User: The target is an AraC family transcriptional regulator from Caballeronia insecticola, possibly just one domain: MASFTTFTQRPSINDMRLSIFALDGVFDTGLTALLDTFATANELAALQGFDAAPVEVNLVGVRRRVRTALGFSAMVEPLSAVRQPDWVVVPARHAN
My starting binder is a nanobody: EVQLVESGGGLVQPGGSLRLSCTTSTSLGSFLYHGWYRQAPGKQRELVASINKYGRTNYADSMKGRFTISRDNARNTVFLEMNNLTTEDTAVYYCNARRRANPVNFDTYWGQGTQVTVSS

Here is the predicted structure of the unmutated complex.
């Protein structure tokens, strides 16, 4: 959620919260496949007005940036900046 | 700060018509979906009609043929035309919209609701 304004007491769509915890060296294909999958699913649900809430996906890490295995850099949220997730996924990375 | 403002509700006799309006504070083109929902006392909120950014509409079965959703991009407004109203249509009607928050996530916005009362 980009903004937290006080809502009136109106029914809300229940969210499932997923955090993708990206560590330095994360394989690019693993990270991007997860992101693309949820982005596509959320867009389709939004376009069709499904009653089920979209999955809230947060890309999180130890610092504010993560360096991928192929050397790309992505901005991430620190763990303290996101609401408690229902699920956490840790995509594979280089083991060194 | 997206705001949705419903208007056009009120008291109407059975068989009457109303047009509800939902005006947004931002361009309609920034939204993937607009929906009209209603909630009668003691009942769950239910979809009435929806329109997505590609113009595809959807109607709940009980509203089909009586209600029409449309949008006017120039006025940033989504309309619900309601005809042949019955007392069973009495409810608070809510405008709903969904917009991309970031590449993966969407924000959902609700208006405050407008009361429609169908009574003889």
């Amino acid at each position: 959620m980009a903004s937290f304004t006080t809502f009136t007491q109106r029914p809300s769509i229940n969210d499932m919260r997923l955090s993708i915890f990206a560590l330095d060296g994360v394989f690019d294909t693993g990270l991007t496949a997860l992101l693309d999958t949820f982005a596509t699913a959320n867009e389709l649900a939004a376009l069709q007005g499904f009653d089920a809430a979209p999955v809230e996906v947060n890309l999180v890490g130890v610092r504010r940036r993560v360096r991928t295995a192929l050397g790309f850099s992505a901005m991430v949220e620190p763990l303290s900046a996101v609401r408690q997730p229902d699920w956490v996924v840790v995509p594979a990375r280089h083991a060194n | 700060e997206v705001q949705l403002v419903e208007s056009g509700g009120g008291l109407v006799q059975p068989g009457g018509s109303l047009r509800l309006s939902c005006t947004t504070s931002t361009s309609l083109g920034s939204f993937l979906y607009h929906g009209w929902y209603r909630q009668a006392p003691g009942k769950q909120r239910e979809l009435v009609a929806s329109i997505n950014k590609y113009g595809r509409t959807n109607y709940a079965d009980s509203m089909k043929g009586r209600f029409t959703i449309s949008r006017d991009n120039a006025r940033n407004t989504v309309f619900l035309e309601m005809n042949n109203l019955t007392t069973e249509d009495t409810a608070v009607y809510y405008c709903n919209a969904r917009r991309r928050a970031n590449p993966v996530n969407f924000d959902t916005y609700w208006g405050q609701g407008t009361q429609v009362t169908v009574s003889s």
Where does it sit?

Model: Its CDR loops cover a target helix bearing Ala39, Asn42, Glu43, Ala46 and Leu47, the following loop, and a strand carrying Glu56 and Val57. Numbering is sequential along each chain, with no antibody scheme. All structures and outcomes here are unverified predictions, computed rather than measured.

User: Does the p.Pro103Tyr variant hold the target more tightly?

Model: Seemingly yes, by a large predicted margin, making it the current lead. In CDR3, proline only grazes target Ala39. Tyrosine lies against Ala39 and Asp36 and hydrogen-bonds to Asp36, so its reach and polar tip probably suit this end of the helix.

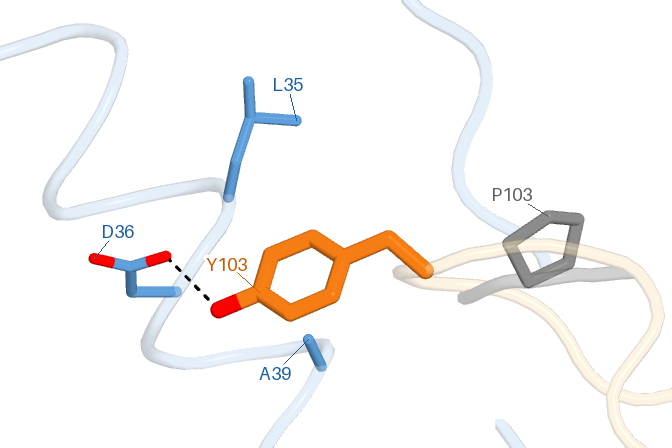
Binder mutation p.Pro103Tyr beside Leu35, Asp36 and Ala39, with the old side chain gray, the new one orange and target residues blue. Throughout, dashed lines are the polar contacts of just the one model drawn; some don't hold up in repeat predictions, and the text doesn't count them.

User: How would binding shift with p.Arg56Thr?

Model: It would probably not shift, so the lead stays. The CDR2 arginine hydrogen-bonds to target Gln48, while threonine makes no lasting contact. Binder Arg98 also loses its bond to the target's Ala52 backbone. Neither bond appears essential.

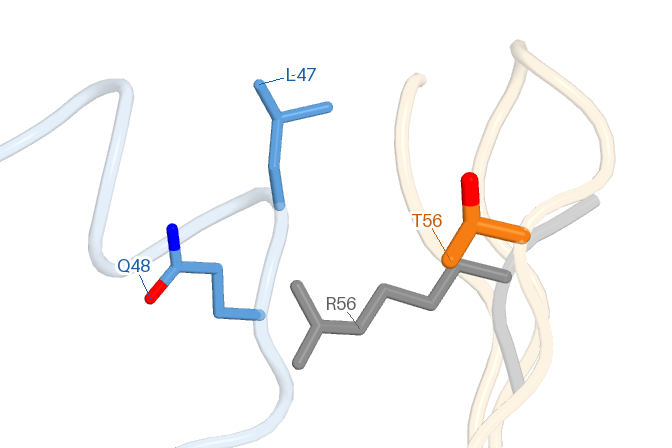
Mutation p.Arg56Thr near target Leu47 and Gln48.

User: I need a binder at least as good as the current lead. Does p.Asn105Gln clear that bar?

Model: No, it is predicted to fall far short. Both CDR3 amides touch target Glu56 and Val57 and hydrogen-bond to the Val57 backbone, so the contacts don't explain the drop.

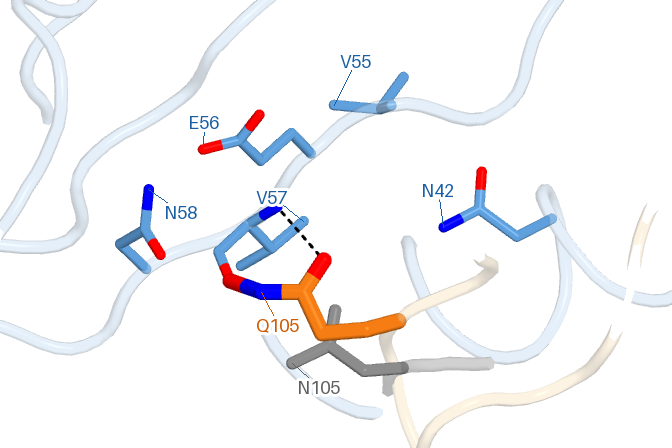
Mutation p.Asn105Gln beside target Glu56 and Val57.

User: Does p.Leu32Val + p.Thr108Lys tighten the grip?

Model: Seemingly not; the modelled grip loosens. In CDR1, valine keeps leucine's contacts with target Ala46 and Leu47. In CDR3, threonine only brushes target Pro54, whereas lysine rests on it and forms a salt bridge with Asp15. The binder moves, and its Arg98 trades the target's Ala52 backbone for that of Gln48. Neither mutation can be blamed alone, but a new salt bridge guarantees nothing.

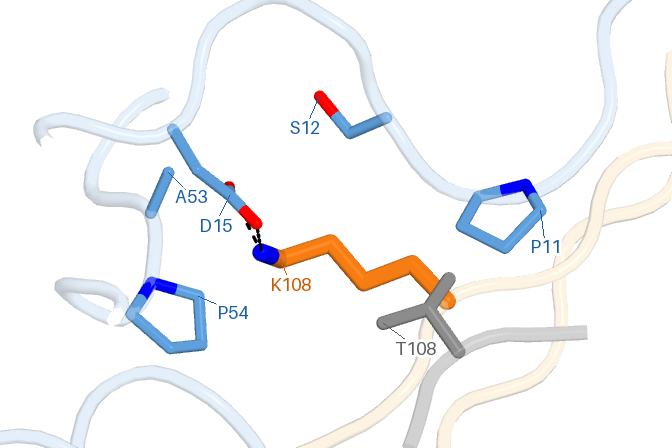
Mutation p.Thr108Lys near target Asp15 and Pro54.

User: What would p.Asn52Arg do to binding?

Model: It would likely weaken it greatly. Like the CDR2 asparagine, arginine touches target Leu47 and hydrogen-bonds to its backbone. However, the binder repositions, and its Leu32 and Tyr54 leave that leucine as Tyr33 reaches it. Arginine may fit poorly among these neighbours.

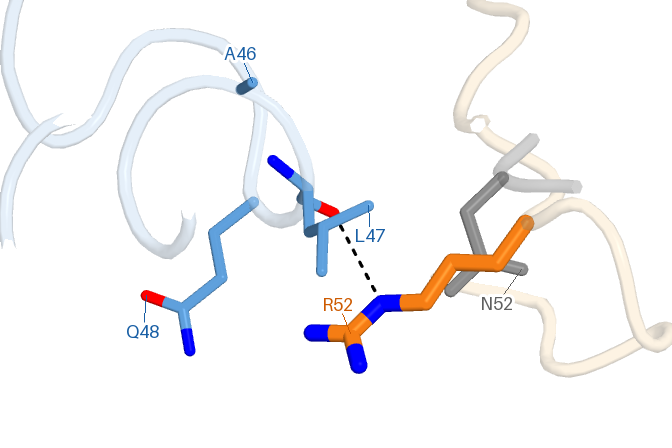
Mutation p.Asn52Arg beside target Ala46, Leu47 and Gln48.

User: Does p.Phe106Ile at least match the current lead?

Model: Yes, it is predicted to surpass it and becomes the lead. This CDR3 isoleucine keeps phenylalanine's contacts with target Asn42, Ala46 and Pro54 but gives up Glu43. The binder resettles, its Lys53 reaching target Leu47 and its Asn105 leaving Glu56. A compact hydrophobic group may fit between helix and loop better than a ring.

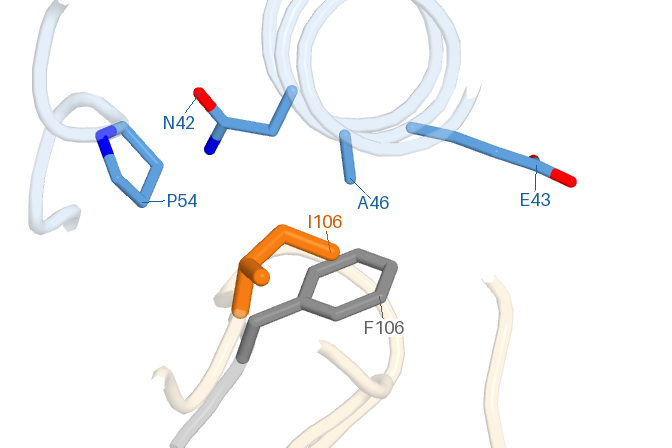
Mutation p.Phe106Ile among target Asn42, Glu43, Ala46 and Pro54.

User: Does the p.Asn52Ser variant hold on more tightly?

Model: Seemingly not; its predicted hold slackens. Serine keeps the contact and backbone bond with target Leu47, but the binder slides. Its framework gains target Asp51, while its Arg98 leaves Ala46 and Gly49 and its Lys53 leaves Leu47. Asparagine's size may matter as well as its hydrogen bond.

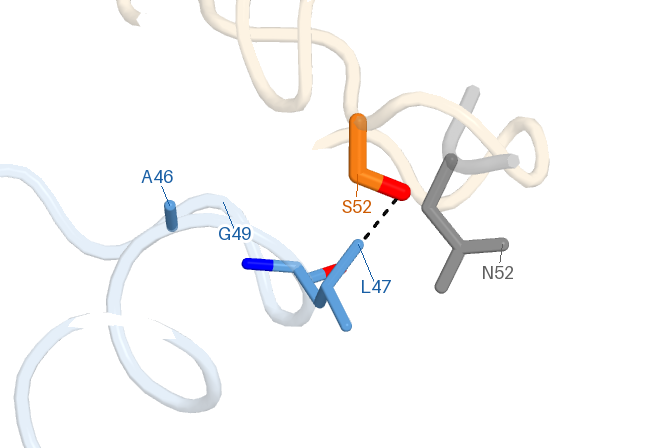
Mutation p.Asn52Ser near target Ala46, Leu47 and Gly49.

User: How would binding respond to p.Val104Phe?

Model: It would likely weaken. The CDR3 valine nestles among target Leu35, Phe38, Ala39 and Val57, its backbone bonded to Asn42. Phenylalanine keeps that bond but loses Phe38 and Ala39, and binder Ile106 comes off target Pro54. The ring is probably too bulky for this hydrophobic hollow.

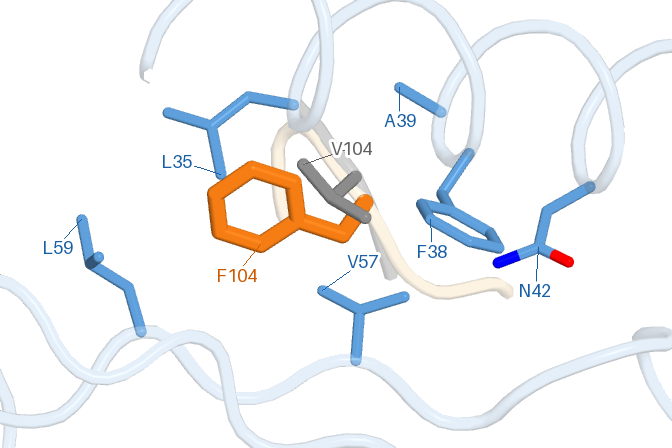
Mutation p.Val104Phe among target Leu35, Phe38, Ala39 and Val57.

User: Is p.Ile106Val at least as good as the current lead?

Model: Yes, it matches it in the predictions, though isoleucine is retained. The shorter valine still touches target Asn42 but misses Ala46 and Pro54. Being compact, branched and hydrophobic may count for more here than reach.

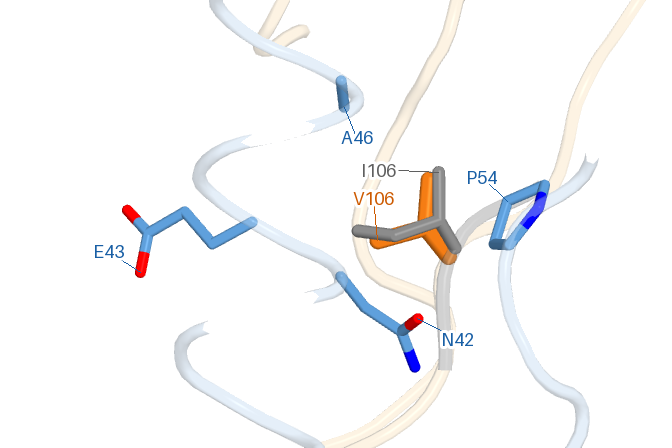
Mutation p.Ile106Val near target Asn42, Ala46 and Pro54.

User: Does p.Tyr33Glu + p.Arg100Trp give a firmer hold?

Model: Seemingly not; the predicted hold is far weaker, and the binder cannot be placed reliably. In the lead, CDR1 Tyr33 rests on target Ala46 and Gly49, and CDR3 Arg100 forms a salt bridge with Glu43. Tryptophan cannot make that bridge, and glutamate adds charge beside a nonpolar patch. Either could be responsible.

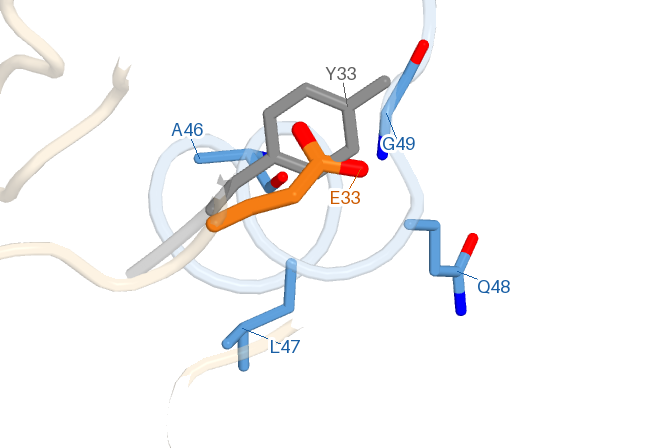
Mutation p.Tyr33Glu near target Ala46 and Gly49, with the variant laid onto the earlier design's pose.

User: How would binding shift with p.Asn52Pro?

Model: It would likely weaken. Proline touches target Leu47 and Gly49 but cannot donate asparagine's hydrogen bond. The binder moves much as with serine, again drawing its Arg98 off target Ala46 and Gly49. Since serine and arginine keep the bond and also fare worse, asparagine's overall fit seems to be what matters.

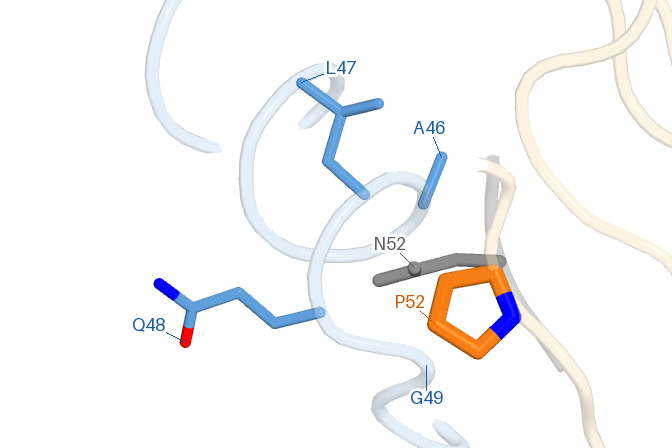
Mutation p.Asn52Pro near target Leu47 and Gly49, with the old binder laid onto the new pose.

User: Does p.Leu32Tyr + p.Asn105Lys measure up to the current lead?

Model: No, it is predicted to fall far short, with no trustworthy placement. In the lead, Leu32 touches target Ala46 and Leu47, and Asn105 bonds to the target's Val57 backbone. Both replacements are larger. Lysine's length could hurt, as glutamine's may, but this step cannot separate the mutations.

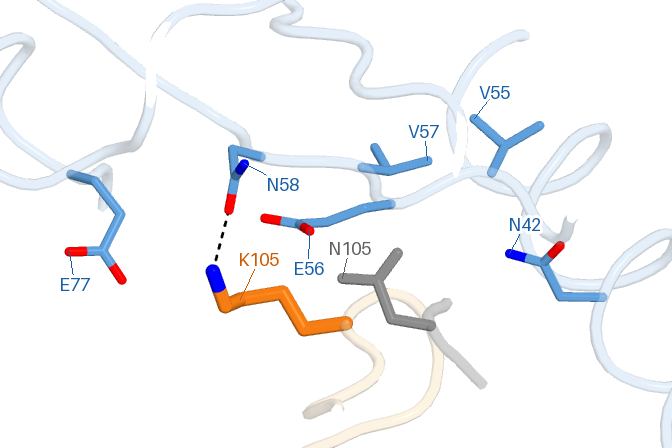
Mutation p.Asn105Lys near target Glu56 and Val57.

User: Does the p.Leu32Val + p.Asn58Glu variant grip more tightly?

Model: Seemingly not; its modelled grip stays similar, and the lead is unchanged. Valine keeps target Leu47 but loses Ala46. In CDR2, Asn58 has no stable partner, whereas glutamate touches target Gln48 and Phe50 and bonds to the Gly49 backbone. The binder adjusts, and its Arg98 lets go of Gly49 and Phe50. Gains and losses may cancel.

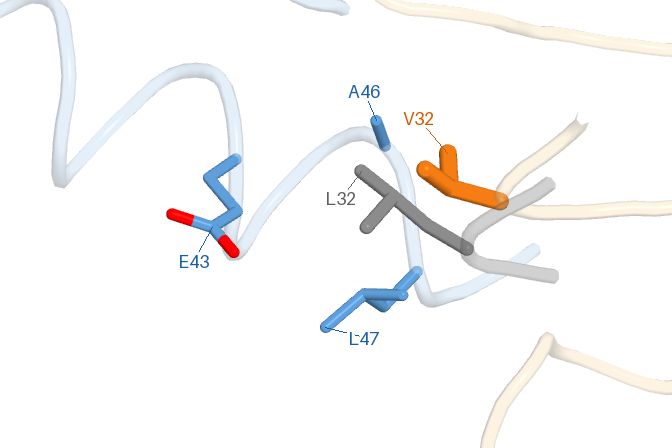
Mutation p.Leu32Val near target Glu43, Ala46 and Leu47.

User: What would p.Ile106Gln do to binding?

Model: It would likely weaken it. Glutamine keeps target Asn42 and Pro54 and adds a bond to the Asn42 backbone, but loses Ala46. Binder Arg98 also leaves Ala46 as the complex rearranges. Valine misses Ala46 without penalty, so glutamine's polarity or flexibility is the likelier problem.

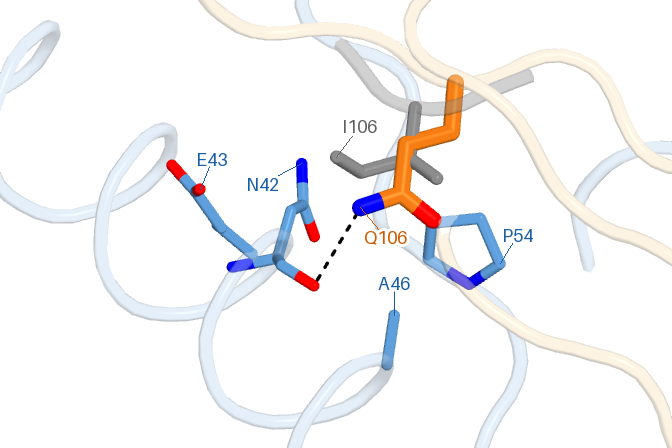
Mutation p.Ile106Gln among target Asn42, Ala46 and Pro54.

User: I still need to match the current lead. Does p.Arg98Asp manage that?

Model: No, it is predicted to fall far short, and its position on the target is uncertain. The CDR3 arginine lies along target Ala46 and Gly49 and bonds to the Phe50 backbone. Aspartate is short, cannot donate such a bond, and may be repelled by target Asp51.

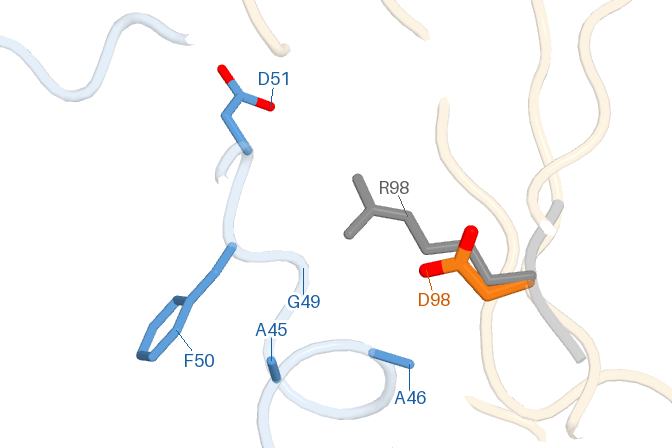
Mutation p.Arg98Asp near target Ala46, Phe50 and Asp51, with the variant laid onto the earlier design's pose.

User: Does p.Tyr33Asn + p.Thr108Val hold the target more tightly?

Model: Seemingly yes; the predicted grip improves, and it becomes the lead. Asparagine gives up tyrosine's contact with target Gly49 but stays on Ala46 and bonds to its backbone. Where threonine skims target Pro54, valine meets both Pro54 and Ile13, a good nonpolar match. The binder resettles, its Arg98 switching from the target's Phe50 backbone to Ala52 and its Ile106 leaving Ala46. Either mutation, or both, may supply the gain.

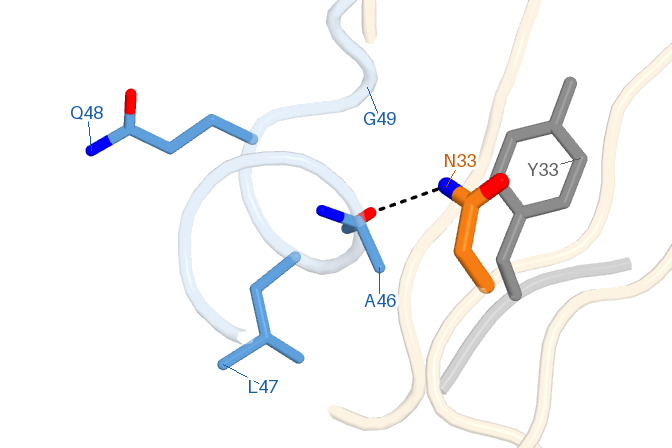
Mutation p.Tyr33Asn beside target Ala46, Leu47 and Gly49.

User: Which design is best overall?

Model: The one carrying p.Tyr33Asn + p.Pro103Tyr + p.Phe106Ile + p.Thr108Val, which is confidently placed and predicted to bind far better than the start: EVQLVESGGGLVQPGGSLRLSCTTSTSLGSFLNHGWYRQAPGKQRELVASINKYGRTNYADSMKGRFTISRDNARNTVFLEMNNLTTEDTAVYYCNARRRANYVNIDVYWGQGTQVTVSS

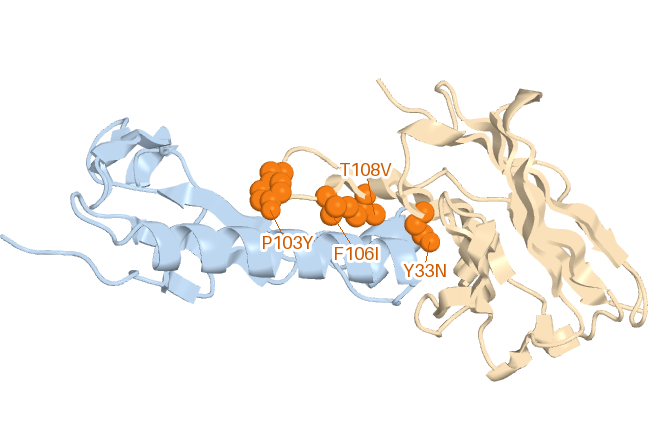
The whole final complex, with the target pale blue, the binder pale orange and side chains that differ from the start as orange spheres.

User: So what does this target want from a binder?

Model: The predictions favor a closely fitted CDR3. That means tyrosine at binder position 103 to reach target Asp36, a small hydrophobe at 104 beside Phe38 and Ala39, asparagine at 105 for the Val57 backbone, and isoleucine or valine at 106 against Asn42. They favor keeping Arg98 by the target loop and Asn52 on the target's Leu47 backbone. Binder Asn33 on Ala46 and Val108 on Ile13 and Pro54 are supported only as a pair. The salt bridge from Arg100 to target Glu43 looks worth keeping, though it is never changed alone.

They disfavor a bulky ring at binder position 104, a longer side chain at 105, glutamine at 106, aspartate at 98, and arginine, serine or proline at 52. An added polar bond, however attractive, does not reliably improve predicted binding when the surrounding fit changes.